Reshaping a Nanobody Against a BON Domain Protein

The target is a BON domain-containing protein from Desulfovermiculus, possibly just one domain of it: MDQDSHRQDPSFQEEMEHLSDEEAEEAIWDRIVDQAEVDMENLHLQCQNGVVSVEGLLPSALQYHELMRVLRDELNLEHVVDRIRIQDEVNLGDDEDLDLYIPDEE

The binder is a nanobody, which starts as: EVQLVESGGGLVQAGGSLRLSCAASGSISSNNSMGWYRQAPGKQRVVVASISSGGTADYSNSVKGRFTISRDNAKNTVYLQMNSLKPEDTAVYYCWLFIRPGDFYWGQGTQVTVSS

Co-folded model of the target and the binder:
């Protein structure tokens, strides 16, 4: 199939259908690096049978929303499974919820 | 069942300041983040600022140094102090509250118009 989609790829998901899972992962990763102000140090991205999943830890909700904007709005990915936590939320998931709700009112 | 009500928008001259407020009500987990999007006519929404319940703030590069986000956890209220406003800041500003993926809320927005 002859394509000249070198720029302006509003249907990136259509291009992804022609890529292996590994190629799609790399393409998506490169787009995030290029287009988002996101700390990717603790992120992991996988593509399996056209379903994109992203998981890990982001330092702020701003970066979470920037990542999701790129994935959903720029890349037009409709089925993104996200297992991302914001750094402060990690403390909420432990028996040590006390850090979240310690009465610092004293 | 979370409701968010923005206020503080309006018309202001370039170089001026506005302060937006957003009060959240309803069943809200104490560990959350609040923040602001904006959307200019014909453009996608873009995130502007966020602040965690622990007080950690983050900003888009376009507003760093000009905008300050803060919150009052006892009132579940977030504020956005916008200084040195530019015509490019003209947009509808939406407050949002984020608890976890799938648990995300935003308000109806407040218009900010910056004239030259």
């Amino acid at each position: 199939m002859d394509q000249d989609s070198h720029r302006q790829d509003p249907s990136f998901q259509e291009e992804m259908e022609h890529l292996s899972d590994e190629e799609a992962e790399e393409a998506i990763w490169d787009r995030i690096v290029d287009q988002a102000e996101v700390d990717m140090e603790n992120l992991h991205l996988q593509c399996q049978n056209g379903v994109v999943s992203v998981e890990g830890l982001l330092p702020s909700a701003l970066q979470y929303h920037e990542l999701m904007r790129v994935l959903r709005d720029e890349l037009n990915l409709e089925h993104v499974v996200d297992r991302i936590r914001i750094q402060d939320e990690v403390n909420l998931g432990d028996d040590e919820d006390l850090d979240l709700y310690i009465p610092d009112e004293e | 069942e979370v409701q968010l009500v923005e206020s503080g928008g309006g018309l202001v001259q370039a170089g001026g300041s506005l302060r937006l407020s957003c009060a959240a009500s309803g069943s809200i987990s104490s560990n959350n983040s609040m923040g602001w999007y904006r959307q200019a006519p014909g453009k996608q929404r873009v995130v502007v600022a966020s602040i965690s319940s622990g007080g950690t703030a983050d900003y888009s590069n376009s507003v760093k140094g000009r905008f300050t986000i803060s919150r009052d956890n006892a009132k579940n209220t977030v504020y956005l102090q916008m200084n040195s406003l530019k015509p490019e800041d003209t947009a509808v500003y939406y407050c949002w509250l984020f608890i976890r993926p799938g648990d995300f809320y935003w308000g109806q927005g407040t218009q900010v118009t910056v004239s030259s």

Residues are numbered sequentially along each chain, not by an antibody scheme. All structures and binding changes here are computed predictions, not observations.

The site centres on a target helix bearing Ala61, Leu62, Tyr64 and His65, beside a loop bearing Asp88, Glu89 and Leu92. The starting nanobody covers the helix with CDR2, CDR3 and framework residues, while CDR1 and CDR2 reach the loop. Each mutant is made from, and compared with, the best design so far, the current lead.

Mutant S33T+S53V+D58T is predicted to be strongly affinity-lowering. In the starting binder, Asp58 hydrogen-bonds to target Ser60 and Gln63, whereas the two replaced serines make little contact. Threonine may be unable to keep those bonds, but the mutant cannot be placed reliably, and no single swap can be blamed.

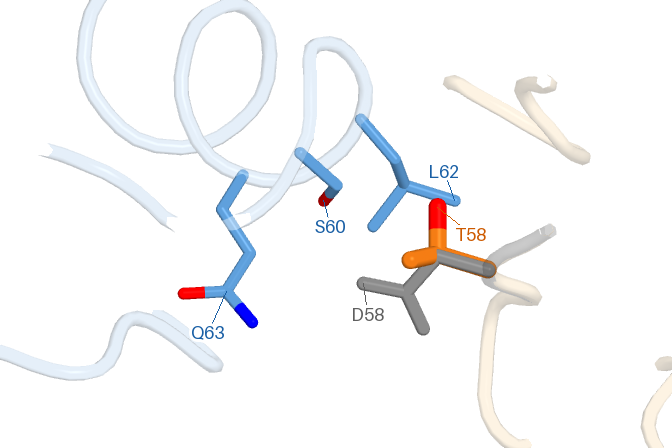
D58T overlaid on the earlier pose, with the old side chain gray, the new one orange, and target Ser60, Leu62 and Gln63 blue. In every panel, a dashed line is a polar contact in that particular model; a bond that most other predictions lack is treated as absent in the text.

Predicted binding strength for N31H+F98L is higher than for the start, making this the current lead. Binder Phe98 lay against target Tyr64, His65 and Ile86; leucine sits against Ala61 and Tyr64. Binder His31 keeps target Leu92 but gives up Glu89. Binder Gly102 and Phe104 now engage target Tyr64, and the binder's Asn61 backbone bonds to target Glu37. Perhaps the smaller leucine lets CDR3 settle against the helix, though neither swap is tested alone.

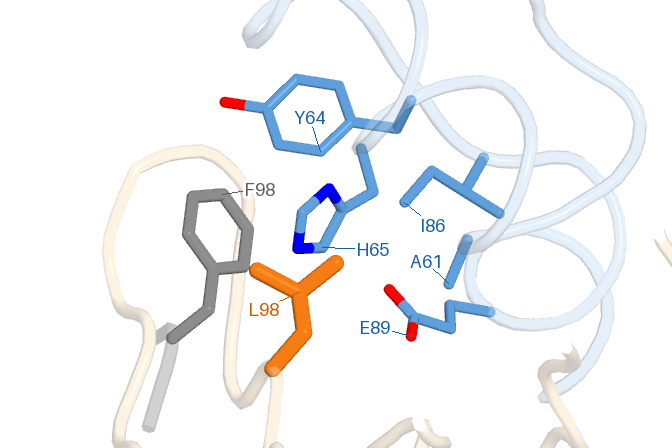
F98L among target Ala61, Tyr64, His65 and Ile86.

The G54I+D58E mutant is expected to bind far less tightly than the current lead. No dependable pose emerges. Glutamate keeps binder Asp58's charge but may be too long for target Ser60 and Gln63. Alternatively, isoleucine may strain CDR2, where Gly54 only grazed target Leu92.

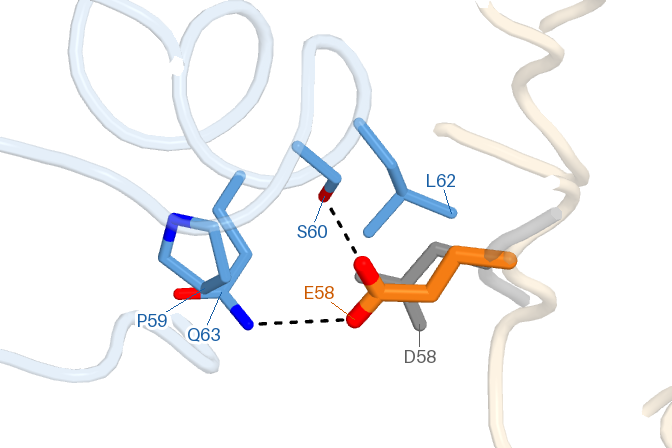
D58E beside target Ser60, Leu62 and Gln63.

With G26K+T56I+W96L present, the binder's modelled hold loosens sharply, and its position becomes uncertain. Isoleucine cannot reproduce binder Thr56's hydrogen bond to target Asp88, and leucine offers less surface than the Trp96 ring that rested on target Ala61 and His65. Either loss could matter; binder Gly26 had no stable contact to lose.

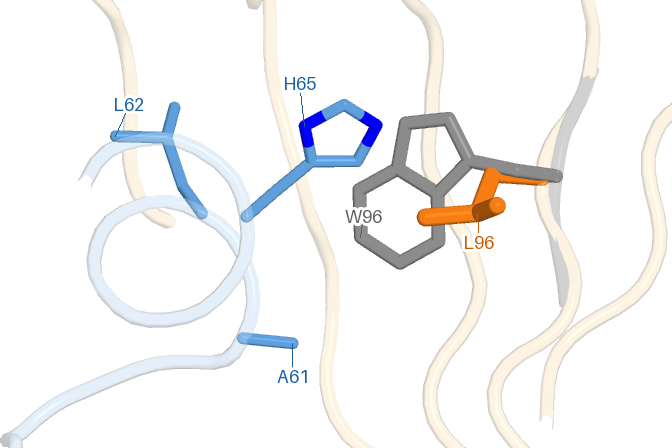
W96L overlaid on the earlier pose, with target Ala61, Leu62 and His65.

H31N+P101S+D103I is predicted to disfavor complex formation. Binder His31 packed against target Leu92, which asparagine merely brushes, and serine loses binder Pro101's contact with target Tyr64. Binder position 103 makes no lasting contact either way, so reduced packing at the other two is a plausible cause.

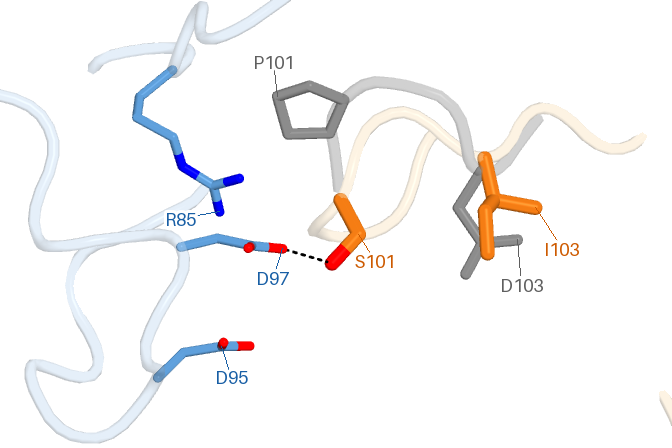
P101S+D103I near target Arg85, Asp95 and Asp97, with the old binder overlaid on the new pose.

Mutant H31Q+D58R is computed to be affinity-lowering. Arginine puts a long, positive side chain where binder Asp58 bonded to target Ser60 and Gln63, and glutamine removes the ring that met target Leu92. Without a trustworthy pose, a poor fit at either position remains conjecture.

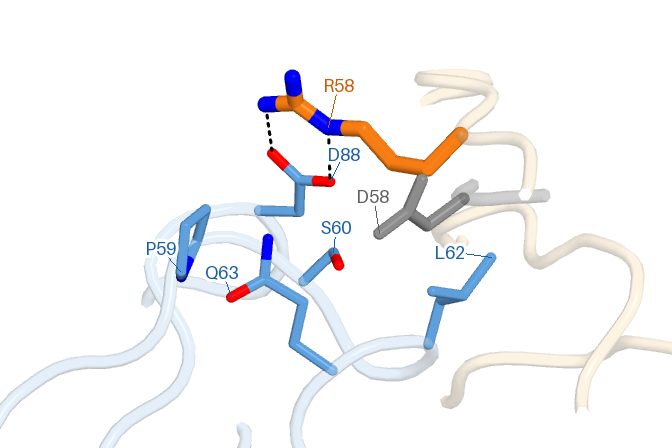
D58R near target Ser60, Leu62, Gln63 and Asp88.

Modelled binding strength for I28V+S29D is about level with the current lead, which stays. Neither CDR1 position holds the target before or after. Hydrogen bonds from binder Thr56 to target Asp88 and binder Asp58 to target Gln63 disappear, suggesting that these particular bonds are dispensable.

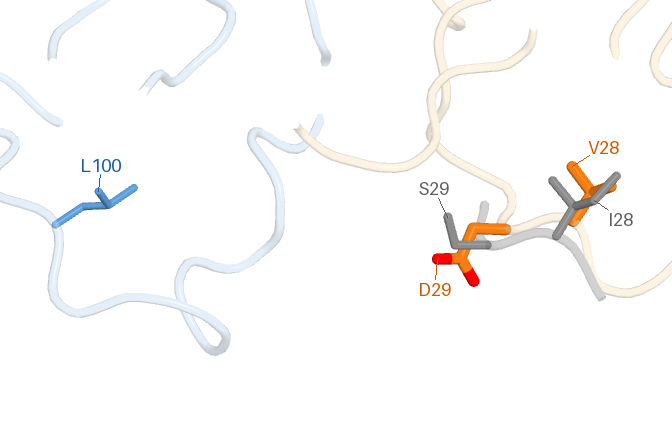
I28V+S29D with target Leu100.

The H31Y mutant is expected to bind more tightly, and becomes the current lead. Histidine lay against target Leu92, while tyrosine rests on target Asn91. Binder Ser52 gains a hydrogen bond to the target's Asp88 backbone, although binder Thr56 loses its bond to that residue and binder Asp58 releases target Leu62 and Gln63. The larger ring may seat the binder better along the loop.

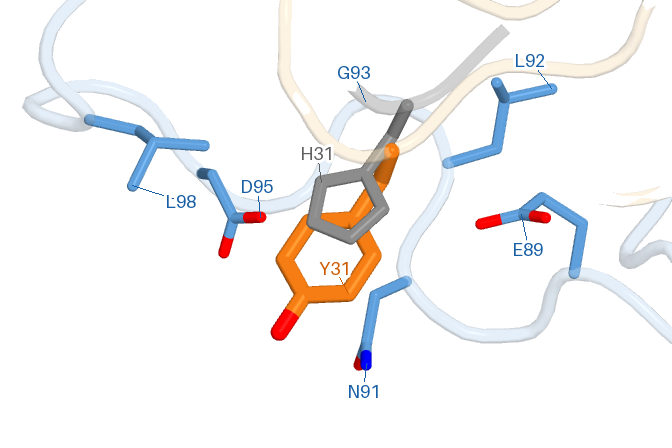
H31Y beside target Glu89, Asn91 and Leu92.

Once I28G+Y31S+R100S is present, the binder's predicted hold loosens. Binder Ser31 hydrogen-bonds to target Glu89 instead of packing on Asn91, and Ser100 loses arginine's light touch on target Leu92 and Gly93. Binder position 28 stays out of contact. The binder also loses Ser52's bond to the Asp88 backbone and Phe104's packing on target Tyr64. A new hydrogen bond need not repay such losses.

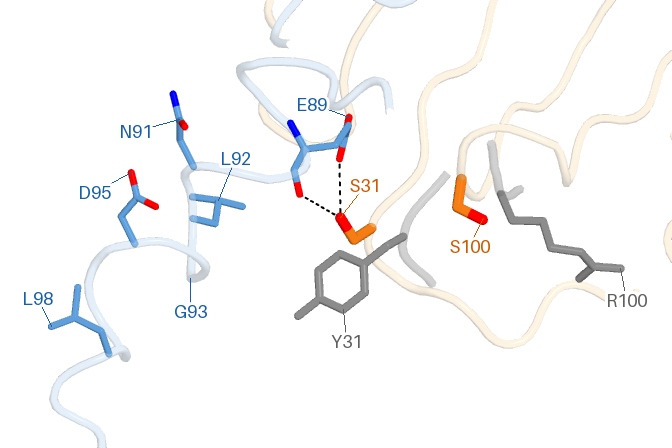
Y31S+R100S near target Glu89, Asn91, Leu92 and Gly93.

Y59D+I99L disfavors complex formation in the prediction. Binder position 59 only skims target Leu62 before and after, and position 99 loses faint contact with target Leu92 and Gly93. Yet the binder shifts, and its Ser52 and Thr56 lose interactions with target Asp88. The replaced residues may support the binding loops indirectly.

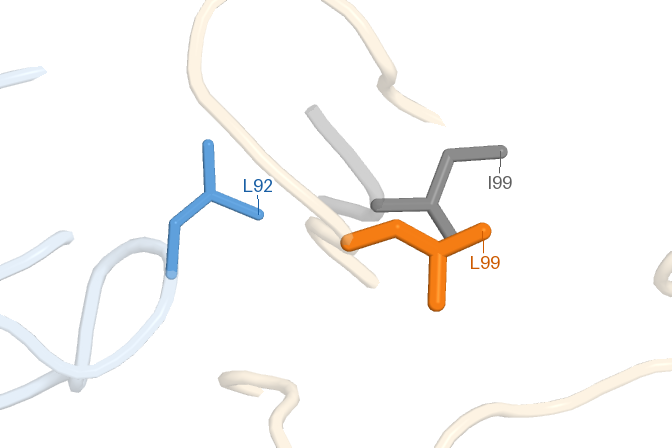
I99L with target Leu92.

Mutant S50Q+R100L is modelled as severely affinity-lowering, with no reliable placement. Binder Ser50 nestled against target Ala61 and Leu62, bonding to the latter's backbone, so glutamine may simply be too large. Leucine also removes binder Arg100's positive charge near an acidic target loop.

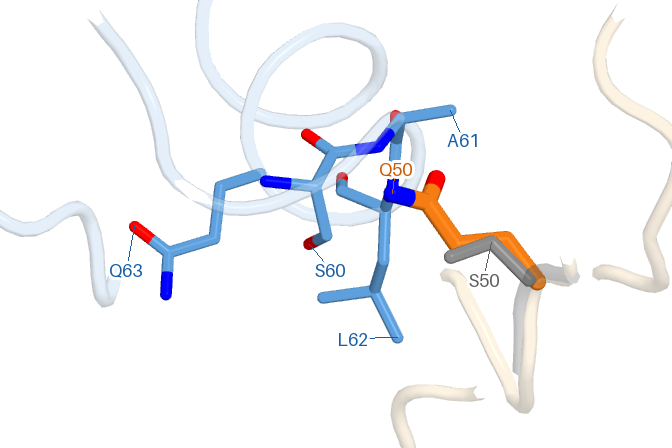
S50Q overlaid on the earlier pose, with target Ser60, Ala61, Leu62 and Gln63.

Computed binding strength for Y31M+S50N is far lower than for the current lead. The new contacts are uncertain. Methionine removes the ring that lay on target Asn91, and asparagine, although polar like binder Ser50, may crowd target Ala61 and Leu62.

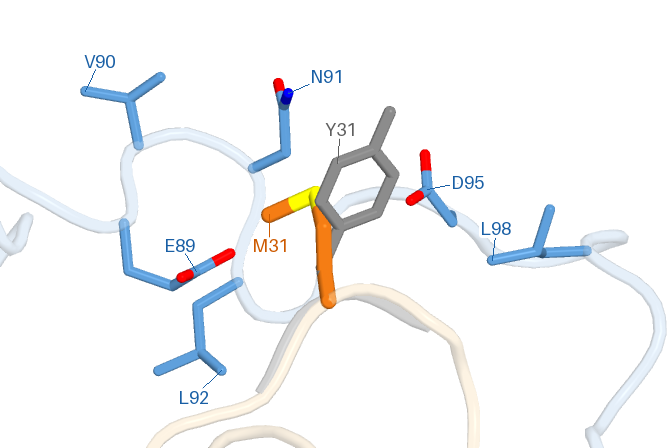
Y31M overlaid on the earlier pose, with target Glu89, Asn91 and Leu92.

The Y31H+T56S+P101K mutant is predicted to bind more tightly, and takes over as the current lead. Binder Pro101, by now resting on target Leu92, gives way to a lysine that packs against target Tyr64, Asp82 and Ile84. It forms a salt bridge with Asp82 and hydrogen-bonds to the backbones of Asp82 and Ile84. Binder Ser56 bonds to target Asp88, where threonine only packed, and binder His31 keeps target Asn91. Lysine's reach and charge offer an attractive explanation, but the credit belongs to the swaps together.

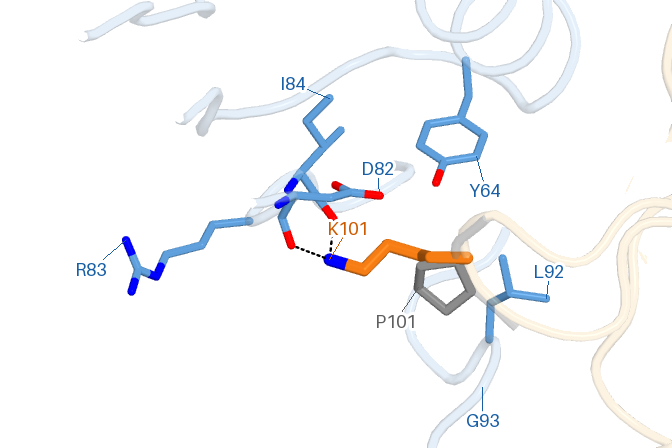
P101K among target Tyr64, Asp82, Ile84 and Leu92.

With N32K+R100K in place, the binder's hold is expected to loosen. Binder Lys32, like the asparagine before it, only grazes target Glu89. Binder Lys100 loses arginine's faint contact with target Leu92 and Gly93, and His31 leaves target Asn91. Extra positive charge apparently does not suffice, even against an acidic target.

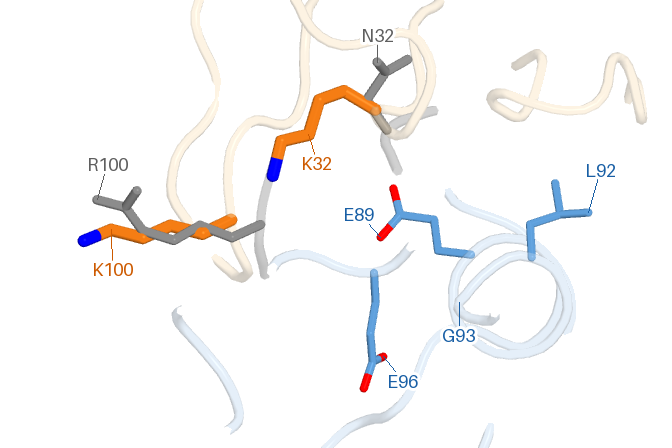
N32K+R100K near target Glu89, Leu92, Gly93 and Glu96.

R100Q is computed to disfavor complex formation. Glutamine brushes target Gly93 but no longer Leu92, and binder Gly102 loses its backbone bond to target Arg72. This lone swap suggests that binder Arg100 matters despite its scant contact, perhaps by shaping CDR3 or through longer-range attraction.

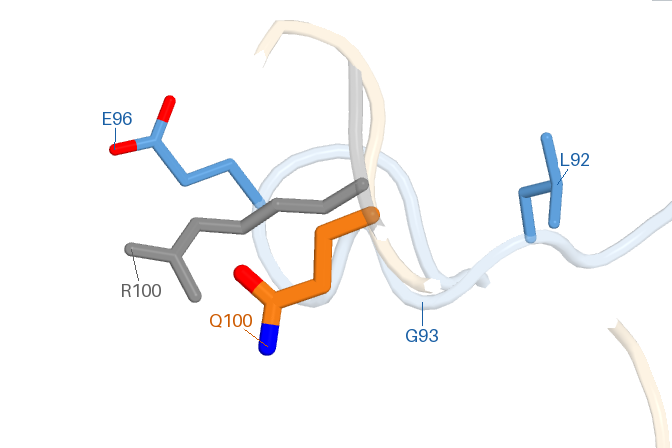
R100Q beside target Leu92, Gly93 and Glu96.

Mutant N32R+S50V+W96I is predicted to lower affinity greatly, and yields no convincing pose. Valine lacks the hydroxyl that binder Ser50 offered the target's Leu62 backbone. Isoleucine lacks the ring with which binder Trp96 covered target Ala61 and hydrogen-bonded to His65. These seem likelier causes than the change at the binder's peripheral Asn32.

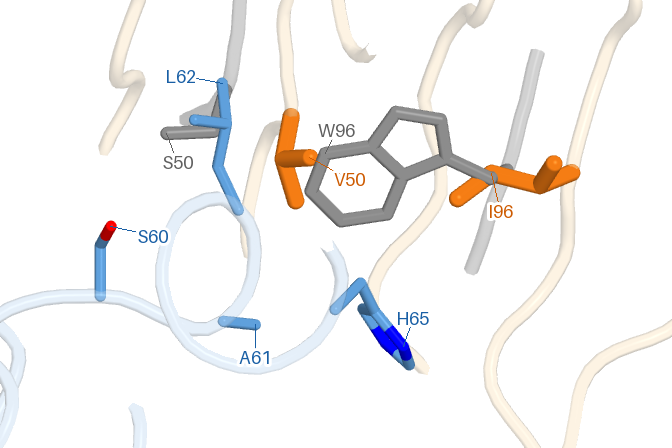
S50V+W96I with target Ser60, Ala61, Leu62 and His65.

Expected binding strength for I28L+S52N+G102V is far below that of the current lead. Binder Val102 loses glycine's backbone bonds to target Tyr64 and Arg72, possibly because valine restricts the loop's shape. Binder Asn52 bonds to target Asp88, but no longer to its backbone, while Leu28 stays out of contact. The binder shifts, losing Ser53's bonds to target Glu89 and Val47's packing on target Glu66.

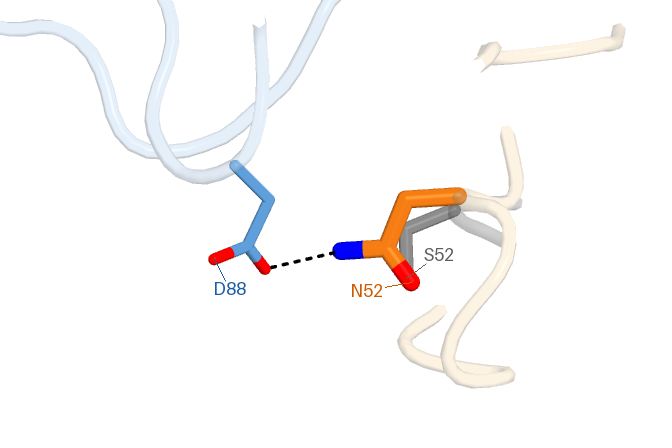
S52N at target Asp88, with the old binder overlaid on the new pose.

The best design overall carries N31H+T56S+F98L+P101K. It is predicted to bind far better than the start, with moderate confidence in its modelled interface. Its sequence is: EVQLVESGGGLVQAGGSLRLSCAASGSISSHNSMGWYRQAPGKQRVVVASISSGGSADYSNSVKGRFTISRDNAKNTVYLQMNSLKPEDTAVYYCWLLIRKGDFYWGQGTQVTVSS

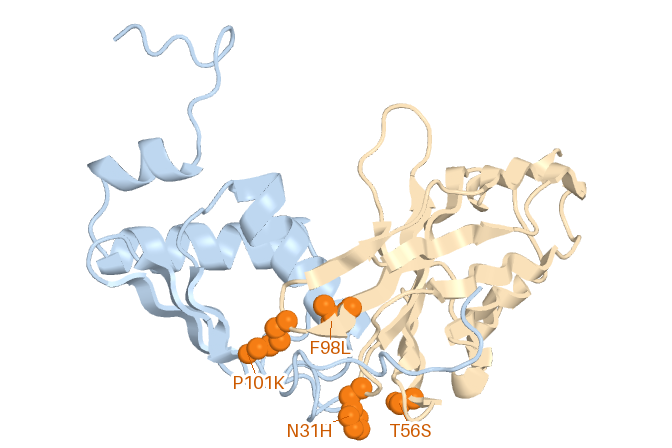
The final complex, with the target pale blue, the binder pale orange, and side chains that differ from the start as orange spheres.

What does this target want? Against its helix, the predictions favor a binder with small, polar Ser50, short, acidic Asp58, broad, aromatic Trp96 and aliphatic Leu98. Along its loop, they favor small hydroxyl side chains at binder positions 52, 53 and 56, facing target Asp88 and Glu89, and a ring at binder position 31. Tyrosine outperforms histidine there as a single swap, but is untested in the final design. In CDR3, they favor Arg100, a Lys101 that reaches target Asp82, and a flexible Gly102.

The predictions discourage enlarging binder Ser50 or Gly102, replacing Asp58 or Arg100, and trading Trp96 for an aliphatic residue. Only positions 31 and 100 are tested by single swaps, so the remaining preferences are inferred from combined mutants and modelled contacts.